Scientist: The target is a DUF559 domain-containing protein from Pseudomonadota: MRDRARALRRGMTEAEQRLWYHLRAHRFLGLKFRRQAPLGRYIVDFVCMELRLIVELDGGQHAGQVAYDRRRDDWLRERDFTVLRFWNHQALQQTEAVLERIRLGVEQARARSSPPTPLP

The starting antibody Fv, numbered sequentially along each chain, is: VH: QVQLQESGAGLVKPSETLSLTCGVAGGSISSDIWSWIRQPPGKGLEWIGEIQGSGLTDYNPSLKSRVTISVDTSKSQFSLKLSSVTAADTAVYYCARVDDGYIASDTFDYWGQGTLVTVSS VL: DIQMTQSPSILSASVGDRVTITCRASQSISDELAWYQQKPGKAPTLVIYDASKLQSGVPSRFSGTESGTEFTLTISSLQPDDFATYYCQQGYGAPFTFGQGTKLEIK

Predicted starting complex, target first:
């Protein structure tokens, strides 16, 4: 698994490096984020597996890629992943706002993890 | 197939600055995270700090006031400067690649051969 | 900082022995611990990552386990190539820290 994930990995863009600086090594709310993670046949930019929270950075959309991205997002949502999507320029120029949106996503995911209702 | 090679002066006078360069081959320096790690003779390993290809750094608090790590992506090199050295800074200095991401915690999967730097009065 | 404490400092053993080396973290680090092997004059090489997973190319006689903040490296049948110094390293958070090492010697 580690060797396969490493073999499929692409180099980080500047925007990805900016965001990864804040997410790695439990720096963000003590959570474990992973980068360029294979999930099924897709590779996601960042994921917290504990919360099934995905963060994606986009440099620009082309018409053909929009259809692929929609199928990919649908596949992930069917498996209970939440996808937060940001533009590269937001990660570079509005890093604090991106991190705040991720924090809110973490809070929402933790609320979904509340203890189950007792059985009748 | 990443290969790393340390270079620099092996002898440094007390109070001066230790300066090392790591050449990176077989990979993309701009897209990975790179570390300096040292080992005093006959002793254990100490993480000095790291740099991302973008230039973002994180340093061991024990050394932070004296350490600068930099990257030159055009030369595929990153470097270490350690100021105000004493005999306690005598060590083998390694450069290494940080293996982070999907499965692994922060580990060091490729290491240079190491270079001894002696601080001599 | 997360302190990593290894024991023993020196371990004498014979070829064929089963050996165990222990590393304790000063706080919870989940499974985010690596083991390295280092031979004299050489750089360390990764043996185990994520507490129990074998690095590619490492013989299956090496294994790792965890219990709370205690981690163990086991070599089930010691071979001549295994005499070296072993270090644990936490990858949980910076500064990334190493144990002080265990030298595994021929008895």
């Amino acid at each position: 698994m580690r060797d396969r994930a490493r073999a499929l990995r692409r180099g980080m863009t500047e925007a990805e490096q900016r965001l990864w600086y804040h997410l790695r090594a439990h720096r963000f709310l003590g959570l474990k984020f992973r980068r360029q993670a294979p999930l099924g046949r897709y590779i996601v930019d960042f994921v917290c597996m504990e919360l099934r929270l995905i963060v994606e950075l986009d440099g620009g959309q082309h018409a053909g890629q929009v259809a692929y991205d929609r199928r990919r997002d649908d596949w992930l949502r069917e498996r209970d992943f939440t996808v937060l999507r940001f533009w590269n320029h937001q990660a570079l120029q509005q890093t604090e706002a991106v991190l705040e949106r991720i924090r809110l996503g973490v809070e929402q995911a933790r609320a979904r993890s509340s203890p189950p209702t007792p059985l009748p | 197939q990443v290969q790393l090679q340390e270079s620099g002066a092996g002898l440094v006078k007390p109070s001066e600055t230790l300066s090392l360069t790591c050449g990176v081959a077989g990979g993309s320096i701009s897209s990975d995270i790179w570390s300096w790690i040292r080992q005093p003779p006959g002793k254990g390993l100490e993480w000095i700090g790291e740099i991302q290809g973008s230039g973002l750094t994180d340093y061991n608090p024990s050394l932070k006031s004296r350490v600068t790590i930099s990257v030159d992506t055009s030369k595929s090199q990153f470097s270490l400067k350690l100021s105000s050295v004493t005999a306690a800074d005598t060590a083998v200095y390694y450069c290494a690649r940080v293996d982070d991401g999907y499965i692994a915690s922060d580990t060091f999967d490729y290491w240079g051969q190491g270079t001894l730097v002696t601080v001599s009065s | 900082d997360i302190q990593m404490t290894q024991s023993p400092s020196i371990l004498s053993a014979s070829v064929g022995d089963r050996v165990t080396i222990t590393c304790r973290a000063s706080q919870s680090i989940s499974d985010e611990l690596a083991w390295y092997q280092q031979k004299p004059g050489k750089a360390p090489t990764l043996v185990i990552y994520d507490a129990s997973k074998l690095q590619s190319g490492v013989p299956s006689r090496f294994s790792g386990t965890e219990s709370g903040t205690e981690f163990t490296l086991t070599i089930s049948s010691l071979q001549p190539d295994d005499f070296a110094t072993y270090y644990c390293q936490q990858g949980y958070g910076a500064p990334f820290t190493f144990g002080q090492g265990t030298k595994l010697e021929i008895k």

Colleague: The structures and effects discussed here are a model's predictions, plausible but unconfirmed by measurement.

Scientist: What does heavy-chain Asp100 to Leu, in CDR-H3, do?

Colleague: It is predicted to impair binding. Aspartate forms salt bridges with target Arg24 and Arg35 and hydrogen-bonds to Trp20. Leucine rests against target Arg9, Met12 and Arg35, but that packing probably cannot replace the polar bonds. The starting design remains the baseline.

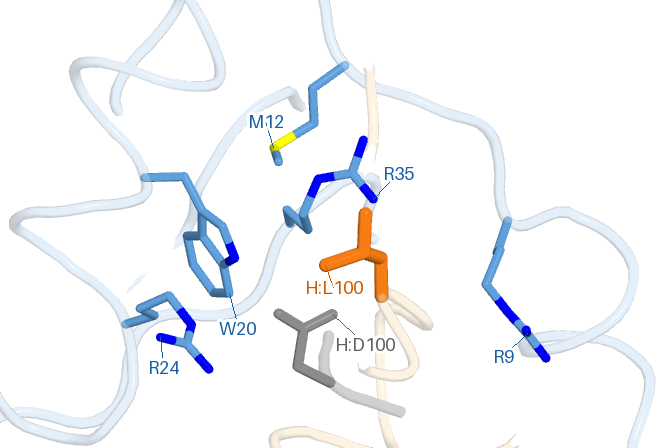
Heavy-chain Asp100 to Leu, old side chain gray and new orange, with target Arg9, Met12, Trp20, Arg24 and Arg35 in blue. Only one of the repeated predictions is pictured each time, with dashes for its possible hydrogen bonds; the text counts only contacts that most of the models share.

Scientist: And heavy-chain Ile33 to Trp, in CDR-H1?

Colleague: That ranks far worse. Isoleucine lies against target Arg24. Tryptophan may be too bulky here, though it cannot be placed reliably enough to tell.

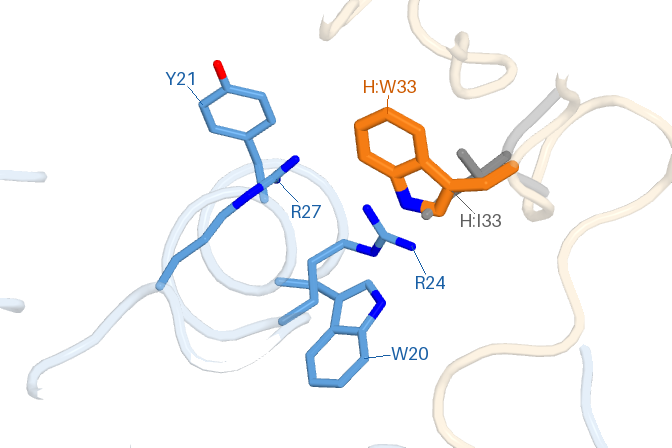
Heavy-chain Ile33 to Trp, with target Trp20, Tyr21, Arg24 and Arg27.

Scientist: How about heavy-chain Leu56 to Tyr, in CDR-H2?

Colleague: Computed binding hardly moves, so leucine stays. Tyrosine keeps the contact with target Tyr21 and adds packing and a hydrogen bond to Arg18. Backbone hydrogen bonds from heavy-chain Thr57 and Ile103 disappear, perhaps cancelling the gain.

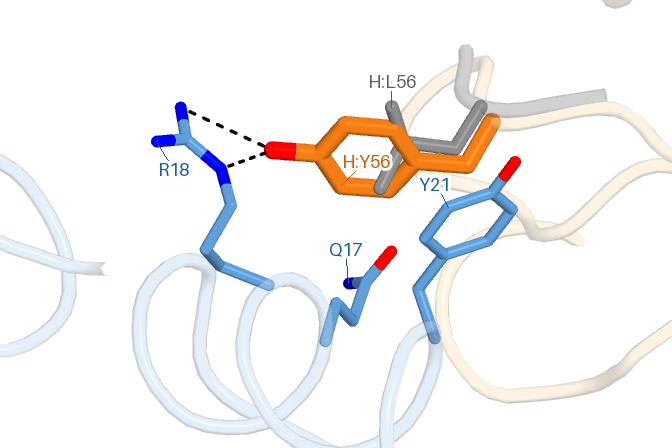
Heavy-chain Leu56 to Tyr, with target Gln17, Arg18 and Tyr21.

Scientist: What if heavy-chain Asp99 to Gln and Asp100 to Trp come together?

Colleague: That design is expected to be a much weaker binder. Between them, the aspartates pair with target Arg2, Arg6, Arg9, Arg24 and Arg35. Removing both charges beside this basic surface is a plausible cause, but the new residues' positions are uncertain, and the step cannot separate their effects.

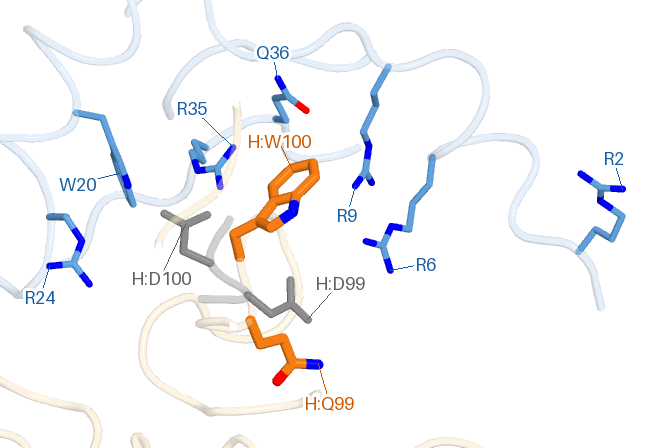
Heavy-chain Asp99 to Gln and Asp100 to Trp, with target Arg2, Arg6, Arg9, Trp20, Arg24 and Arg35.

Scientist: What about heavy-chain Tyr102 to Phe, in the same loop?

Colleague: It is predicted to improve binding and becomes the baseline. Tyrosine touches target Met1, Ala5, Ala37 and Pro38, with backbone hydrogen bonds to Arg34 and Arg35. Phenylalanine sits against target Ala5, Gln36 and Pro38 without those bonds. This largely nonpolar patch may prefer a ring with no hydroxyl to bury.

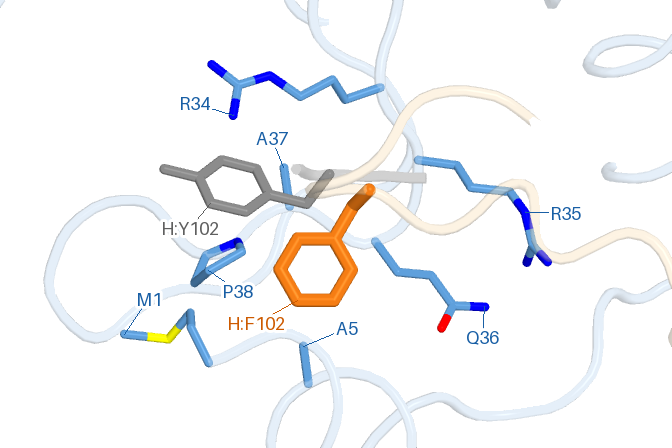
Heavy-chain Tyr102 to Phe, with target Met1, Ala5 and Arg34 through Pro38.

Scientist: From there, how does heavy-chain Asp100 to Val fare?

Colleague: Computed binding goes down sharply. Salt bridges to target Arg9, Arg24 and Arg35 vanish, along with the hydrogen bond to Trp20, and valine only grazes the site. As with leucine, a hydrocarbon seems poorly suited to sitting among these arginines.

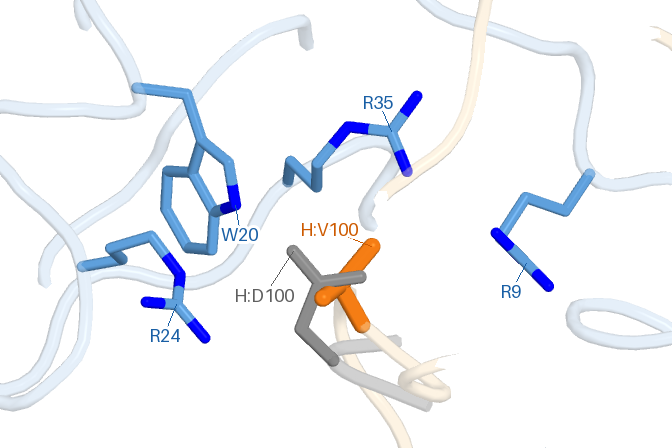
Heavy-chain Asp100 to Val, with target Arg9, Trp20, Arg24 and Arg35.

Scientist: And light-chain Glu32 to Gln, in CDR-L1?

Colleague: It ranks worse. Glutamine keeps the hydrogen bond to target His26 and still touches Lys32, but cannot form glutamate's salt bridge with that lysine. The two side chains are nearly the same shape, which points to the charge.

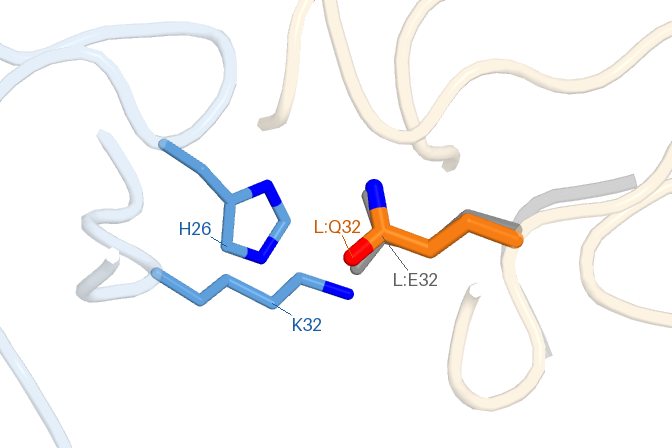
Light-chain Glu32 to Gln, with target His26 and Lys32.

Scientist: What happens with heavy-chain Asp99 to Ile?

Colleague: The mutation is predicted to impair binding severely. Aspartate pairs with target Arg2, Arg6 and Arg9, whereas isoleucine finds no lasting partner. A branched, nonpolar side chain probably fits badly in such polar surroundings.

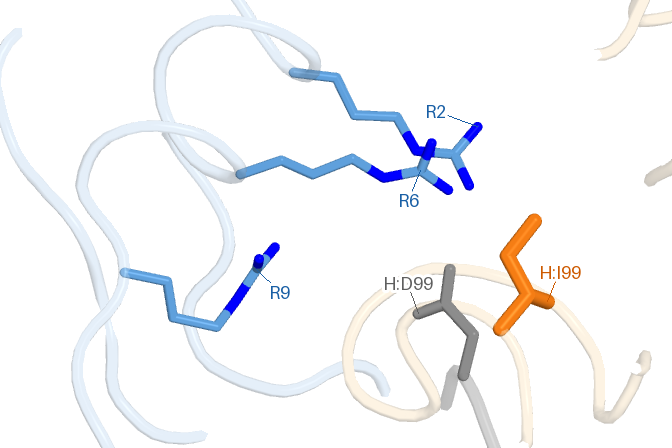
Heavy-chain Asp99 to Ile, with target Arg2, Arg6 and Arg9.

Scientist: How about light-chain Tyr92 to Ser, in CDR-L3?

Colleague: A much weaker binder is expected. Tyrosine leans on target His26, while serine scarcely reaches it or Ala25. The ring's broad surface appears to matter.

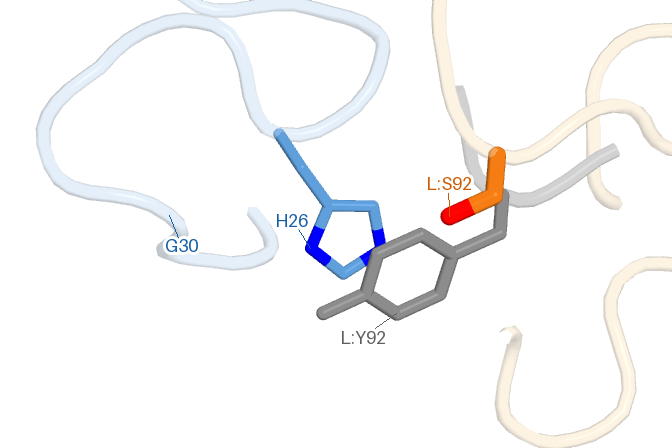
Light-chain Tyr92 to Ser, with target His26 and Gly30.

Scientist: And light-chain Tyr92 to Asn, together with Tyr49 to Asp in that chain's framework?

Colleague: The pair ranks far worse. Aspartate gains salt bridges to target Arg2 and Arg6, and asparagine hydrogen-bonds to His26. However, the tyrosines' packing against target Arg2 and His26 is lost, as are heavy-chain hydrogen bonds to target Gln17. The new polar bonds apparently fail to compensate, though neither mutation can be blamed alone.

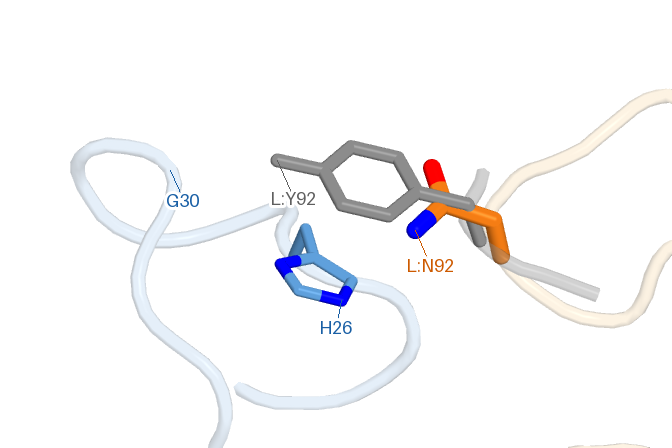
Light-chain Tyr92 to Asn, with target His26 and Gly30.

Scientist: What about heavy-chain Asp58 to Asn in CDR-H2, with Ile103 to Glu in CDR-H3?

Colleague: Computed binding goes up, and both join the baseline. The contacts don't readily explain why. Position 58 gives up its salt bridge to target Arg27, position 103 loses its packing against target Arg2, and both new residues only brush the surface. Heavy-chain Phe102 regains a backbone hydrogen bond with target Arg35, but other contacts go. The credit belongs to the pair.

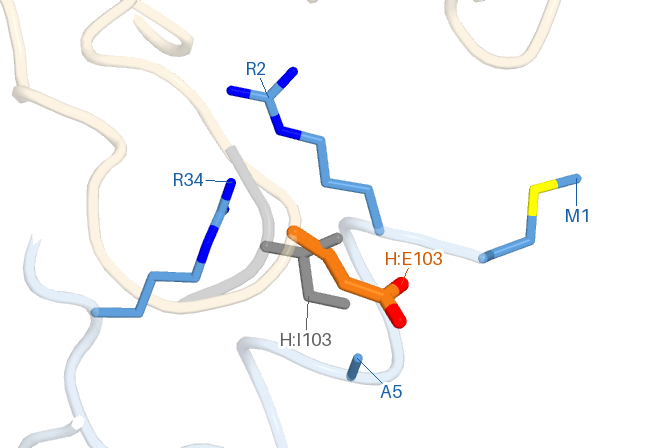
Heavy-chain Ile103 to Glu, with target Met1, Arg2, Ala5 and Arg34.

Scientist: What does heavy-chain Glu103 to Phe then do?

Colleague: It ranks about the same, so glutamate stays. Glutamate skims target Arg2 and Arg34, while phenylalanine settles against Pro38. Heavy-chain Phe102 loses its recovered backbone bond, possibly offsetting that packing.

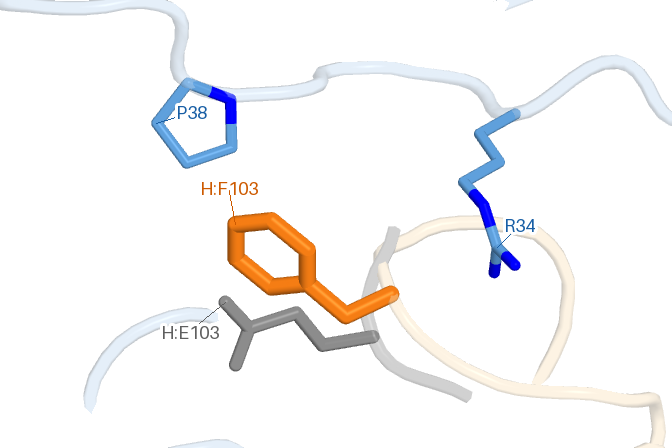
Heavy-chain Glu103 to Phe, with target Arg34 and Pro38.

Scientist: And light-chain Ala94 to Phe, in CDR-L3?

Colleague: This is expected to be a stronger binder and becomes the baseline. Alanine makes no consistent contact, whereas phenylalanine reaches target Arg24, Ala25 and Arg27. The ring probably fills unused space, and arginines offer flat surfaces that suit aromatics. Heavy-chain contacts also shift, with Gln52 and Gly53 engaging target Gln17.

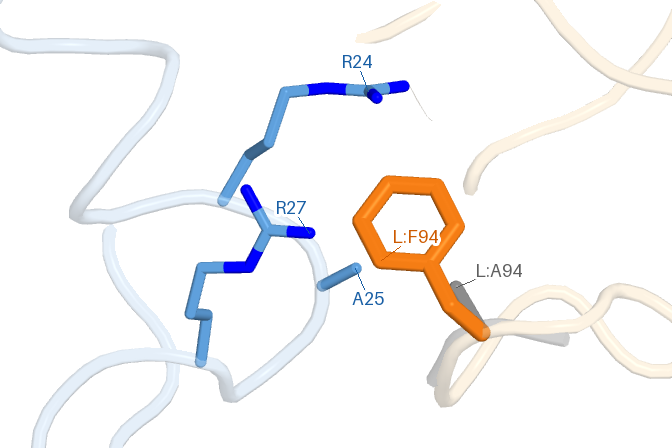
Light-chain Ala94 to Phe, with target Arg24, Ala25 and Arg27.

Scientist: How does heavy-chain Asp99 to Asn fare?

Colleague: Computed binding is essentially unchanged, and aspartate is kept. Asparagine loses the salt bridges to target Arg2, Arg6 and Arg9 with no stable replacement, but heavy-chain Arg97 also no longer sits near the like-charged target Arg6, which may compensate. Set against isoleucine, admittedly on an earlier baseline, this suggests that being small and polar matters more here than charge.

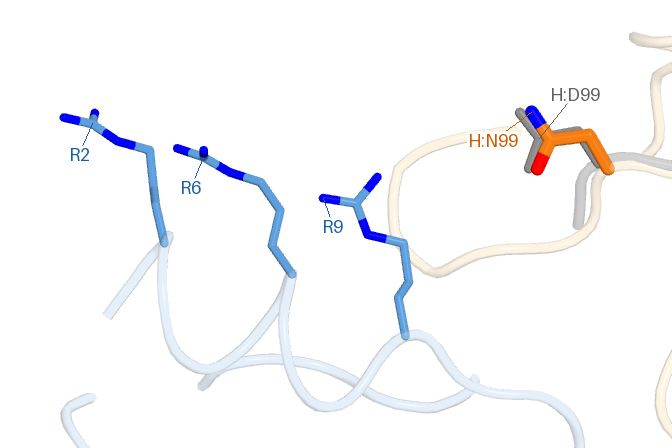
Heavy-chain Asp99 to Asn, with target Arg2, Arg6 and Arg9.

Scientist: What about heavy-chain Gly101 to Ala, in CDR-H3?

Colleague: It is predicted to leave binding much as it is. Glycine's backbone hydrogen bond to target Arg34 gives way to glancing contact with Arg6 and Arg9. The methyl group seems tolerated without adding anything, so glycine remains.

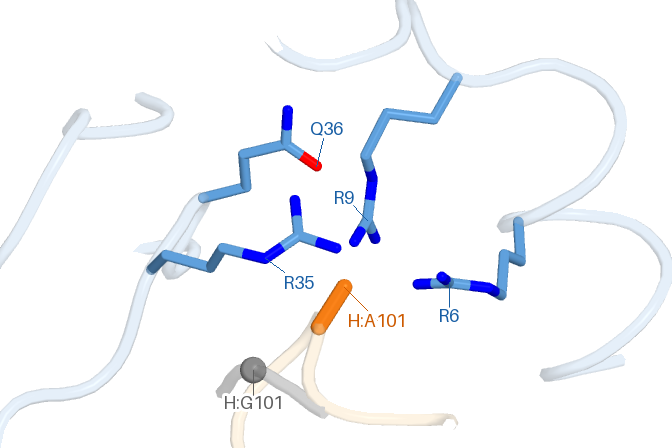
Heavy-chain Gly101 to Ala, with target Arg6, Arg9, Arg35 and Gln36.

Scientist: And heavy-chain Thr57 to Glu, in CDR-H2?

Colleague: That step ranks roughly level with the baseline and is not carried forward. Both residues hydrogen-bond to target Tyr21 through the backbone, so the side chain probably matters little.

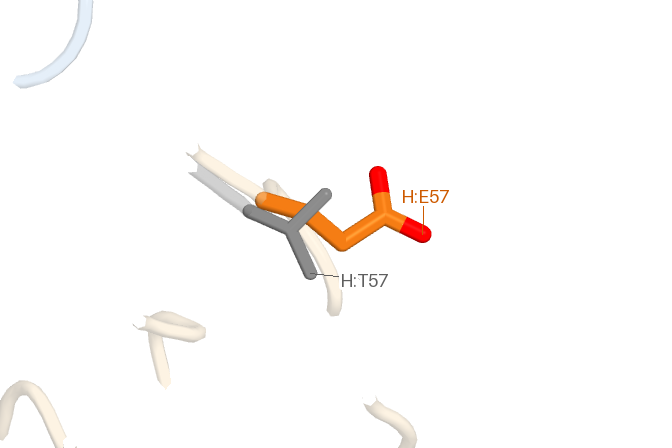
Heavy-chain Thr57 to Glu, with no target residue near enough to draw.

Scientist: Which design comes out best overall?

Colleague: The one carrying heavy-chain Asp58 to Asn, Tyr102 to Phe and Ile103 to Glu, plus light-chain Ala94 to Phe. It ranks far better than the start, with a confidently predicted interface: VH: QVQLQESGAGLVKPSETLSLTCGVAGGSISSDIWSWIRQPPGKGLEWIGEIQGSGLTNYNPSLKSRVTISVDTSKSQFSLKLSSVTAADTAVYYCARVDDGFEASDTFDYWGQGTLVTVSS VL: DIQMTQSPSILSASVGDRVTITCRASQSISDELAWYQQKPGKAPTLVIYDASKLQSGVPSRFSGTESGTEFTLTISSLQPDDFATYYCQQGYGFPFTFGQGTKLEIK

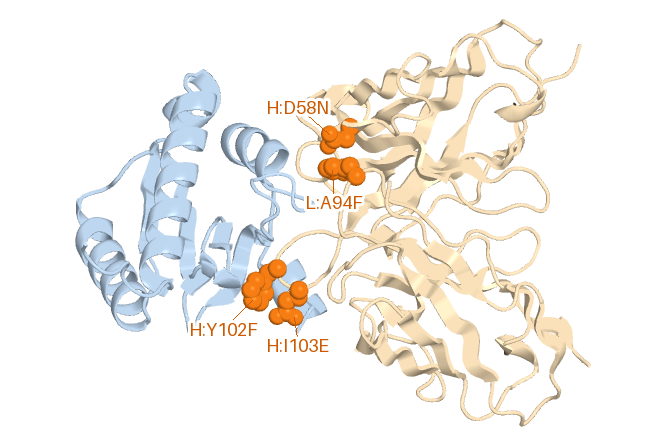
The final complex, target pale blue and binder pale orange, with side chains that differ from the start as orange spheres.

Scientist: So what does this target want from a binder?

Colleague: The predictions favor well-placed acids and aromatic rings against its arginine-rich surface. The acids with the clearest support are heavy-chain Asp100, beside target Trp20 and Arg35, and light-chain Glu32, facing target Lys32. Heavy-chain position 99 suits a small polar residue, either aspartate or asparagine.

For packing, they favor heavy-chain Phe102 by target Pro38, light-chain Tyr92 on target His26, and light-chain Phe94 across target Arg24, Ala25 and Arg27. Heavy-chain Asn58 and Glu103 are supported only as a pair, and heavy-chain positions 56, 57, 101 and 103 show some latitude.

The predictions argue against hydrophobic residues at heavy-chain 99 or 100, tryptophan at heavy-chain 33, neutralizing light-chain Glu32, and trading light-chain Tyr92 for a small polar side chain. Even on this basic surface, extra negative charge is not enough by itself to raise computed binding.